How does a small protein grip a surface that is both greasy and acidic? This site on a DUF7683 domain-containing protein from Pseudomonas mixes phenylalanines and leucines with glutamates, an arginine and exposed backbone, so a binder must cover hydrophobic patches without stranding the polar groups beside them. All structures and outcomes here are computed, and none rests on a binding measurement.

The target sequence: MRYFLEAFDAETEFLVFEVEVPASFEKELTEIMGWNEEQFGFEGYDLNEQKLSLIERLIGKRLADPRYTFQLTCNL

The starting binder, a nanobody: QVQLVESGGGLVQPRGSLRLSCAASGFTQSIKATSWYRQAPGKEREMVSTIRSVRDITNYSDSVKGRFTISRDNAKNTVYLHMNSLKPEDTAVYYCNARRKNSDPWGQGTQVTVSS

A model of the two together, with the target as the first chain:
């Protein structure tokens, strides 16, 4: 399973950039997202400010910007 | 809305090569990743290869790694699957899939048959 933090332009909804979240953080992602079941690899979850901030701390990056909306995605 | 059309399938001999094409139309800038899947008779559909749109990050199933190459031509809105060293077990309908934020359209499929 590969995880991406994806930034979409708030006006167009096109993907602008993405950052891979290392799979070694899978347990932390599960806790942050509150997942009770395994992911299938086609999921996309909208992130609020709190969830985005927690993931930013995991990967050591500051990405929040009012131009973007963010999702965490699961990918095979 | 995004539409996908696969082409390039056919009958080929073992150890032969084919190039499949997945032509995208509509709001193609919304595509985050394009994948090839295949489904052989009596089997479940399986992922073959993926290419991501923002960066050319690729992934391959173990069964095709080293034999198949995925690539993208942005000017033509087309993703290719270059299949080399084909085997009878590669016989399947090959489907293109586009991942988008809100929907994941599929093409209609193209038949690849590898025979002796």
């Amino acid at each position: 399973m590969r995880y991406f933090l994806e930034a979409f332009d708030a006006e167009t909804e096109f993907l602008v950039f993405e950052v891979e979240v290392p799979a070694s953080f899978e347990k932390e992602l599960t806790e942050i997202m509150g997942w009770n079941e395994e992911q299938f690899g086609f999921e996309g979850y909208d992130l609020n400010e709190q969830k985005l901030s927690l993931i930013e701390r995991l990967i050591g990056k500051r990405l929040a910007d009012p131009r973007y909306t963010f999702q965490l995605t699961c990918n095979l | 809305q995004v539409q996908l059309v696969e082409s390039g399938g056919g009958l080929v001999q073992p150890r032969g090569s084919l190039r499949l094409s997945c032509a995208a139309s509509g709001f193609t800038q919304s595509i985050k990743a394009t994948s090839w899947y295949r489904q052989a008779p009596g089997k479940e559909r399986e992922m073959v290869s993926t290419i991501r749109s923002v960066r050319d990050i690729t992934n391959y199933s173990d069964s095709v790694k080293g034999r198949f190459t995925i690539s993208r031509d942005n000017a033509k809105n087309t993703v290719y699957l270059h299949m080399n060293s084909l085997k009878p077990e590669d016989t399947a309908v090959y489907y293109c899939n586009a991942r988008r934020k809100n929907s994941d359209p599929w093409g209609q499929g193209t038949q690849v048959t590898v025979s002796s």

Residues are numbered sequentially along each chain, without an antibody numbering scheme. Initially, the binder's CDR1 loop rests on target F8, F14 and L15 and pairs with E6. CDR2 reaches target F4, E6, E18 and the C-terminus, while CDR3 meets target E13 and the backbone of G41 to E43. Each round makes replacements in the working design, the best binder so far, and is judged against it.

The modeled complex suggests that S30M greatly loosens binding. The small CDR1 serine lies against target F14, and with methionine there the binder has no reliable placement. A longer side chain may simply not fit, even beside an aromatic ring.

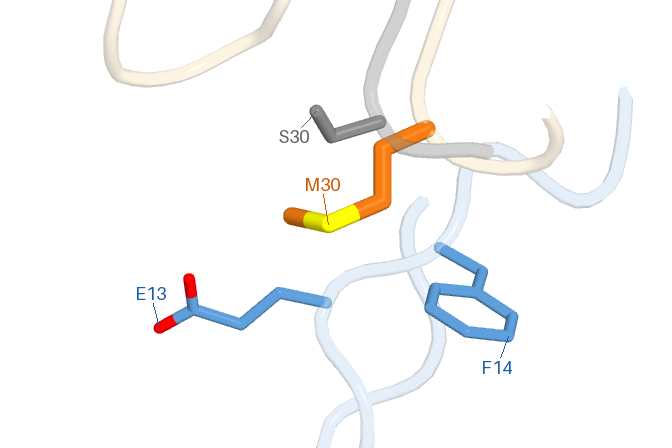
S30M near target E13 and F14, with the old side chain gray, the new one orange and target residues blue. The close-ups each come from a single predicted structure, whose polar contacts are dashed; some don't hold up in repeat predictions, and the text doesn't count them.

The V54F+T58E+R99K variant's predicted affinity sinks below the working design's. In CDR2, F54 extends valine's contact with target L15 to V16 and F17, while position 58 still only grazes target R2. In CDR3, lysine keeps arginine's hydrogen bonds to target N75 and the C74 backbone, but loses those to the G41 to E43 backbone and the packing on F42. A single amine cannot span as many acceptors as a guanidinium group, which may explain the decline, though three residues change together.

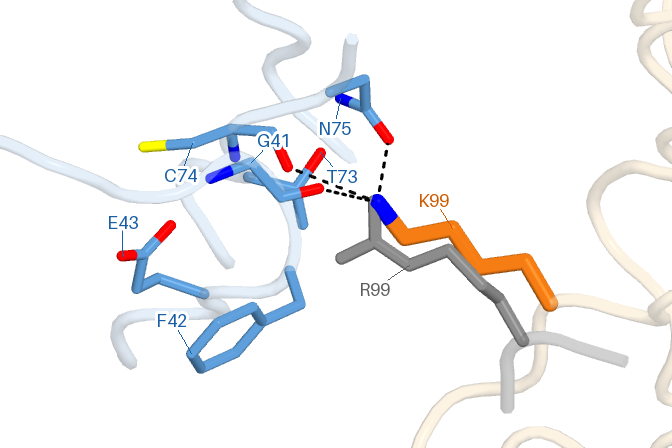
R99K with target G41, F42, E43, C74 and N75.

Think of N59F+R99L+K101W as a large predicted downgrade to binding. No dependable complex emerges. The hydrophobic newcomers cannot reproduce R99's hydrogen bonds, the bond from CDR2's N59 to the target L76 backbone, or the salt bridge from CDR3's K101 to target E13.

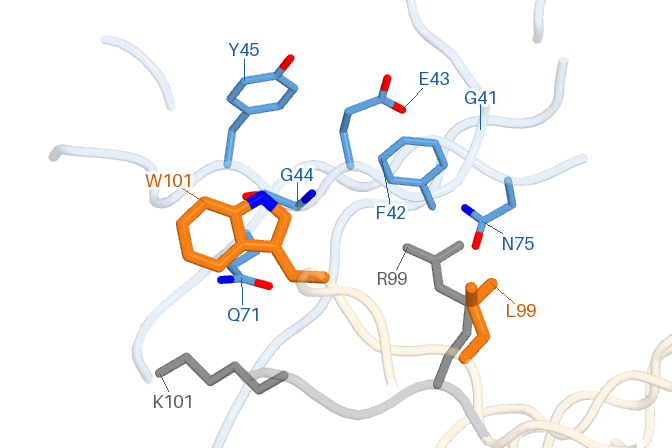
R99L+K101W laid onto the earlier pose, near target G41 to Y45, Q71 and N75.

Modeling suggests that N59E+R99F+K101M sharply loosens binding, and the binder's position becomes uncertain. Methionine could mimic K101's packing on target F8, but not its charge. Removing two positive charges and adding a negative one plausibly suits this acidic face poorly.

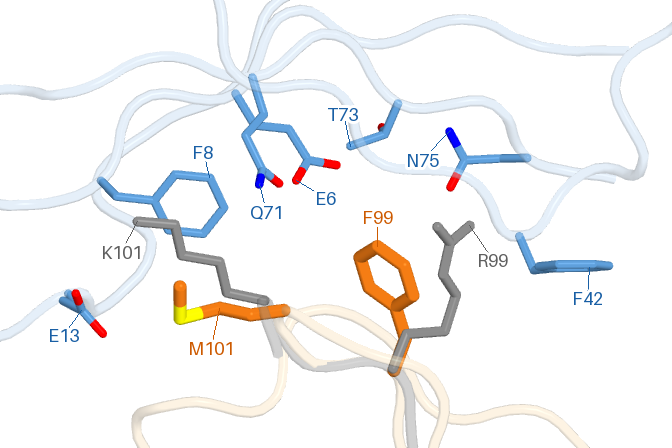
R99F+K101M laid onto the earlier pose, near target F8, E13, F42 and N75.

The R52L+V54S+T58S variant's computed affinity falls far below the working design's, with no settled docking. In CDR2, R52 normally lies on target F4, bridges E6 and E18, and hydrogen-bonds to N75. Leucine can offer only the packing, and serine at 54 brings less hydrophobic surface to target L15. Either loss could matter.

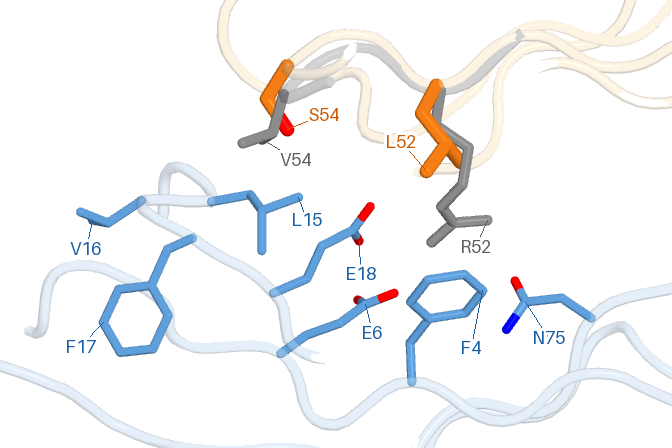
R52L+V54S laid onto the earlier pose, near target F4, E6, L15 and E18.

Read S30I+K32S+R52K as a steep downgrade to predicted binding. No trustworthy pose remains. Serine is probably too short to replace CDR1's K32, which packs on target F8 and L15 and pairs with E6. Lysine at 52 keeps the charge but has fewer hydrogen-bond donors, and position 30 again gains bulk, so the cause cannot be singled out.

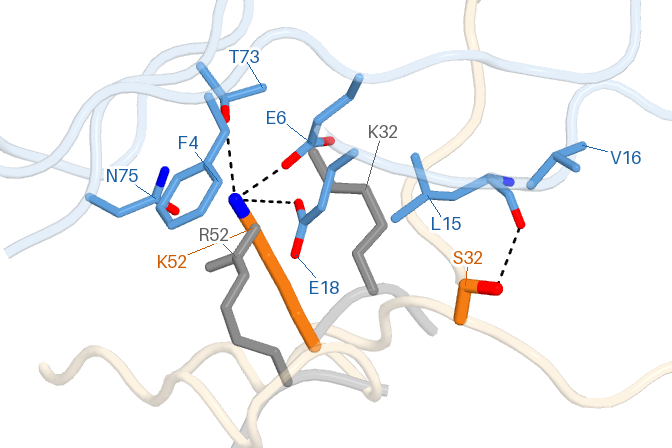
R52K+K32S near target F4, E6, L15 and E18.

The model suggests that N59G alone greatly loosens binding, leaving no convincing complex. Glycine removes the side chain that hydrogen-bonds to the backbone of target L76 and makes the binder's own backbone more flexible. Either effect could be responsible.

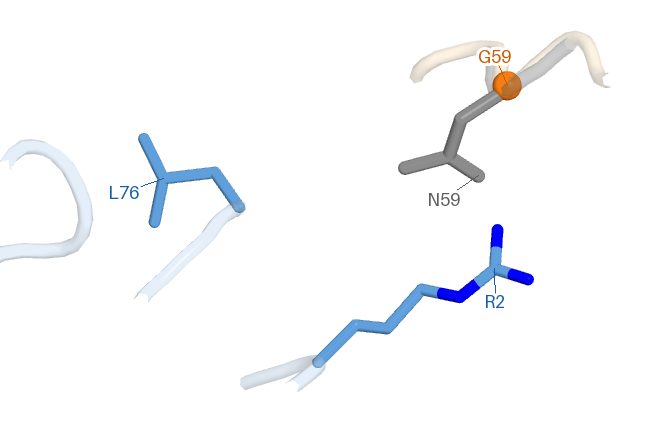
N59G laid onto the earlier pose, near target R2 and L76.

The Q29D+I57D+N59H variant's predicted affinity rises above the working design's. CDR1's D29 packs on target F14 as glutamine did. In CDR2, I57 only brushed target R2 and F4, whereas aspartate forms a salt bridge with R2, despite sitting near the like-charged target E20. H59 trades the bond to target L76 for packing on R2. Binder V54 and R55 gain contact with target E18, while R52 loses its bond to target N75 and R99 its bond to the F42 backbone. The new charge pair is an appealing explanation, but it is not tested alone. All three replacements carry forward.

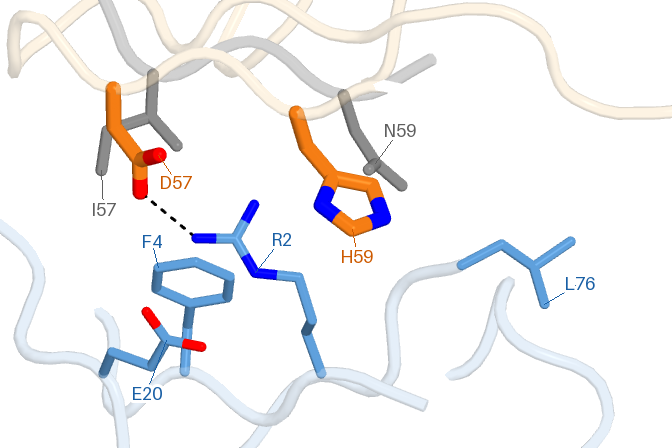
I57D+N59H with target R2, F4, E20 and L76.

Think of F27Y as roughly neutral for predicted binding. In the working design, CDR1's F27 touches target F14. Tyrosine makes no lasting contact, and binder H59 also slips off target R2. Those contacts appear to contribute little, and phenylalanine stays for now.

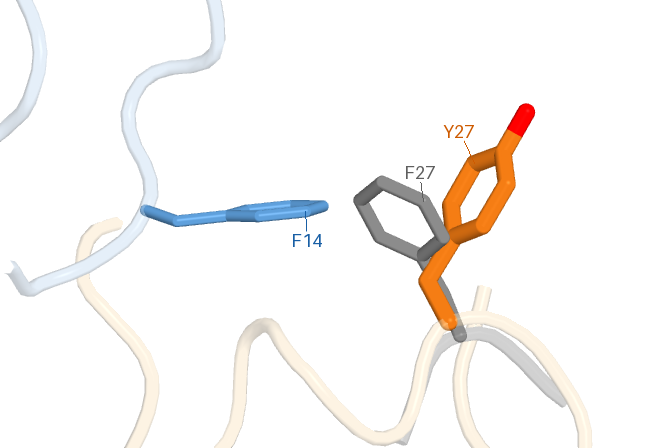
F27Y beside target F14.

The modeled complex suggests that R55N tightens binding. CDR2's arginine packs on target F4 and E18, whereas asparagine merely skims E18. The contacts do not explain the gain, although a long, flexible side chain can cost more to immobilize than it returns. N55 joins the working design.

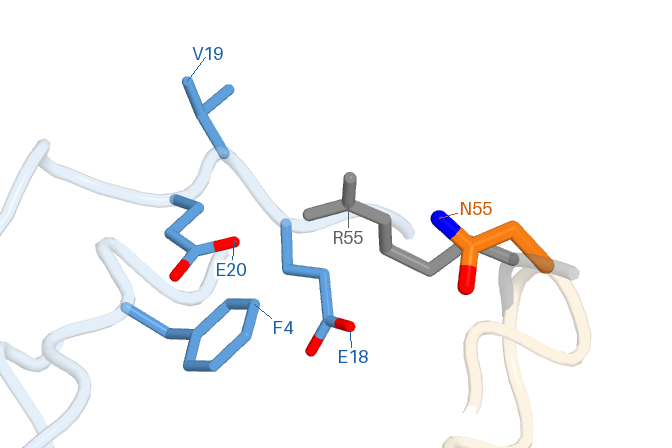
R55N with target F4, E18, V19 and E20.

The F27G+K32Y+H59W variant's expected affinity climbs above the working design's. Glycine gives up F27's contact with target F14. Y32 lacks lysine's salt bridge but still packs on target E6, F8 and L15 and adds T73, while W59 leaves target R2 to cover L76. Elsewhere, binder D29 gains a backbone-to-backbone hydrogen bond with target L15, and R99 bonds to the target E43 backbone. Binder K101 switches its salt bridge from target E13 to D46, and R52 loses its packing on target E18. Broad rings plausibly suit these hydrophobic patches, but credit belongs to the set, and all three are kept.

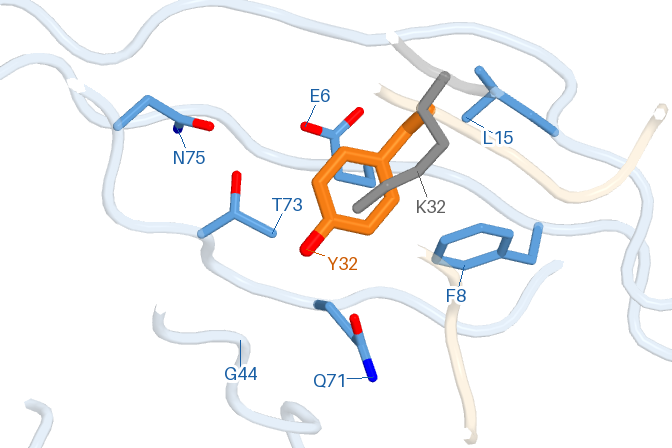
K32Y with target E6, F8, L15 and T73.

Count S53E+W59F+R100K as a large predicted downgrade. S53 in CDR2 and R100 in CDR3 only graze target L15 and Q71, respectively, and their replacements hold no steady contact. F59 packs on target R2 instead of L76. Binder S30 gains packing on target F14, Y32 a hydrogen bond to E6, and K101 a salt bridge to E13. However, binder D29 and V54 lose their holds on target L15, and Y32 leaves T73. The binder seems to settle less favorably, perhaps because of the smaller ring or the added acid.

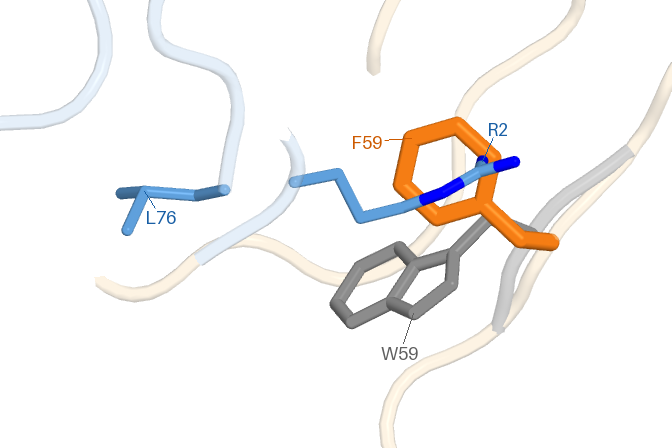
W59F, with the old binder laid onto the new pose, near target R2 and L76.

The prediction is that R52H+R100Q+K101T greatly loosens binding, with no secure pose. Histidine is shorter than R52 and mostly uncharged, so it is unlikely to bridge target E6 and E18. Threonine cannot match K101's reach across target F8, E13 and Q71 or its salt bridge to D46. Together with glutamine at 100, these remove three positive charges.

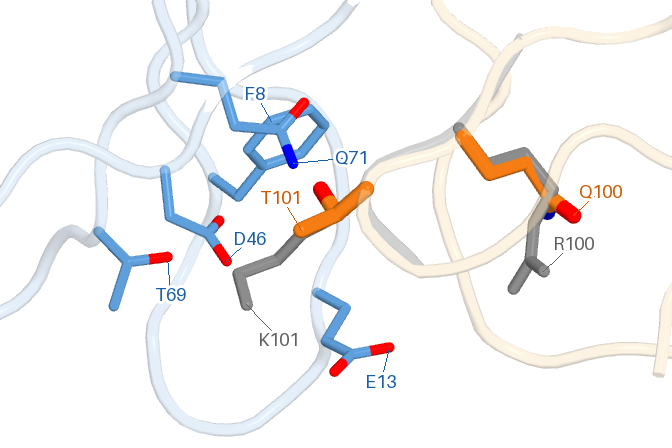
K101T+R100Q laid onto the earlier pose, near target F8, E13, D46 and Q71.

The S30A+Y32F+D57H variant's predicted affinity drops far below the working design's, and its placement is unresolved. The changes look modest: two lost hydroxyls in CDR1, near target F8 and L15, and the loss of the acid that pairs with target R2. That salt bridge is a reasonable suspect, but this round cannot show whether phenylalanine alone would serve at 32.

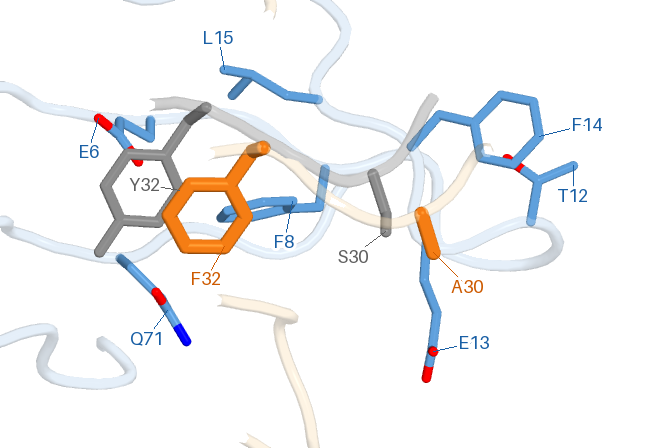
Y32F+S30A near target E6, F8, F14 and L15.

Think of Y32D+R52K+D57Q as a major downgrade in modeled binding. The binder finds no clear seat. Aspartate replaces a packing ring with a negative charge near target E6, glutamine cannot form a salt bridge with target R2, and lysine may not cover all of R52's partners.

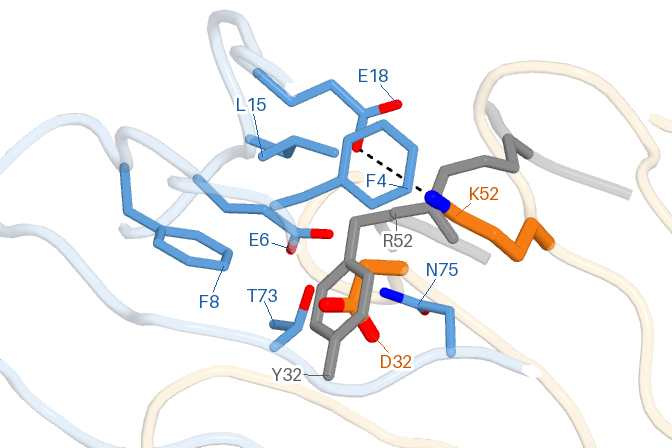
Y32D+R52K near target E6, F8, L15 and E18.

Modeling suggests that Y32V+R52H+R100Y strongly loosens binding, again without a reliable complex. Valine is hydrophobic but probably too short to span target F8, L15 and T73. Histidine likely forfeits R52's salt bridges, while tyrosine alters a position that only brushed target Q71.

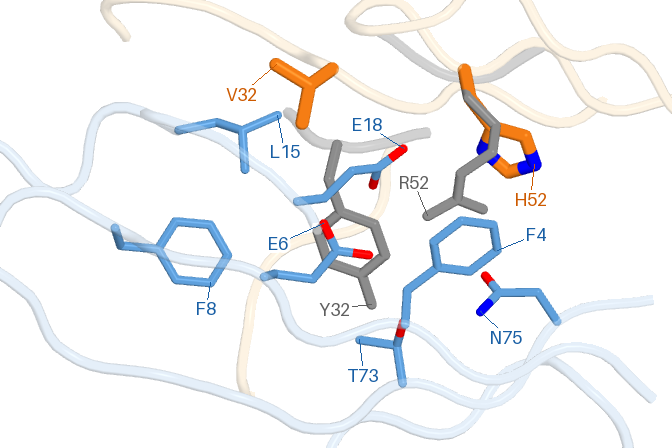
Y32V+R52H laid onto the earlier pose, near target E6, F8, L15, E18 and T73.

The Y32N variant's computed affinity sinks far below the working design's. Of tyrosine's four target partners, asparagine keeps only L15. Although binder S30 gains packing on target F14, three other links disappear: binder D29 to target L15, R99 to E43, and K101 to D46. This lone replacement suggests that a large side chain at 32 both fills its own patch and helps seat CDR1 and CDR3.

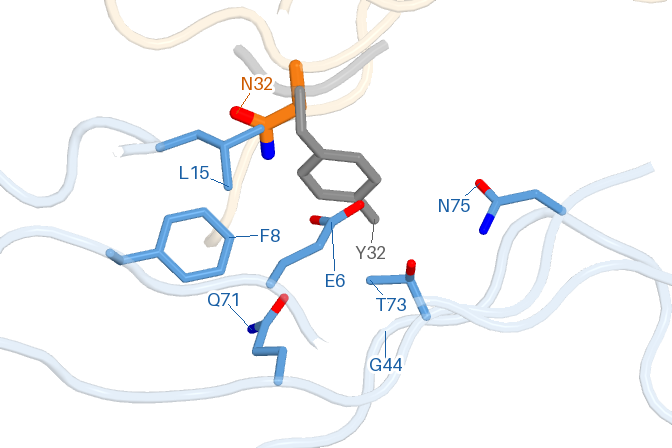
Y32N with target E6, F8, L15 and T73.

The best design overall carries F27G+Q29D+K32Y+R55N+I57D+N59W. Its interface is confidently modeled, and it is predicted to bind far better than the start.

Its sequence: QVQLVESGGGLVQPRGSLRLSCAASGGTDSIYATSWYRQAPGKEREMVSTIRSVNDDTWYSDSVKGRFTISRDNAKNTVYLHMNSLKPEDTAVYYCNARRKNSDPWGQGTQVTVSS

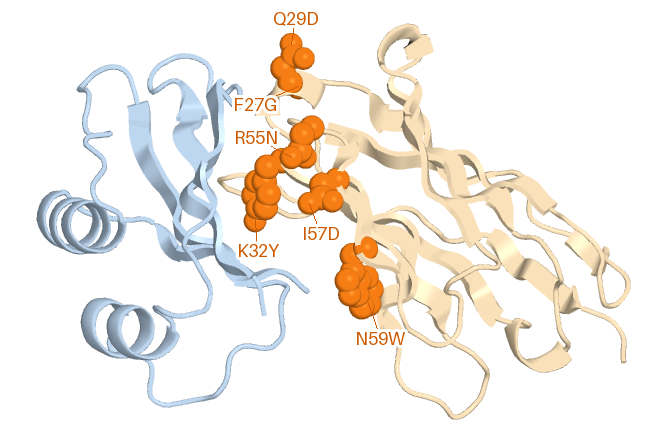
The final complex, with the target pale blue, the binder pale orange and side chains that differ from the start as orange spheres.

For this target, the predictions favor a large side chain at binder position 32, tyrosine in the best design, spread over target E6, F8, L15 and T73. Around it they favor three long, basic binder residues: R52 for target E6, E18 and N75, R99 for the backbone of target F42, E43 and C74, and K101 for target D46 and Q71. At the edges, binder D57 pairs with target R2, W59 and framework M47 cover target L76, and D29 and V54 hold target L15. Support for most of these choices comes from combined replacements, so their individual contributions remain uncertain.

The predictions argue against shrinking position 32, adding bulk at 30, placing glycine at 59, or trading the three basic residues for hydrophobic or shorter ones. Even lysine for arginine at 52 or 99 appears only in variants predicted to bind worse. Positions 27 and 55, by contrast, seem to need no large side chain.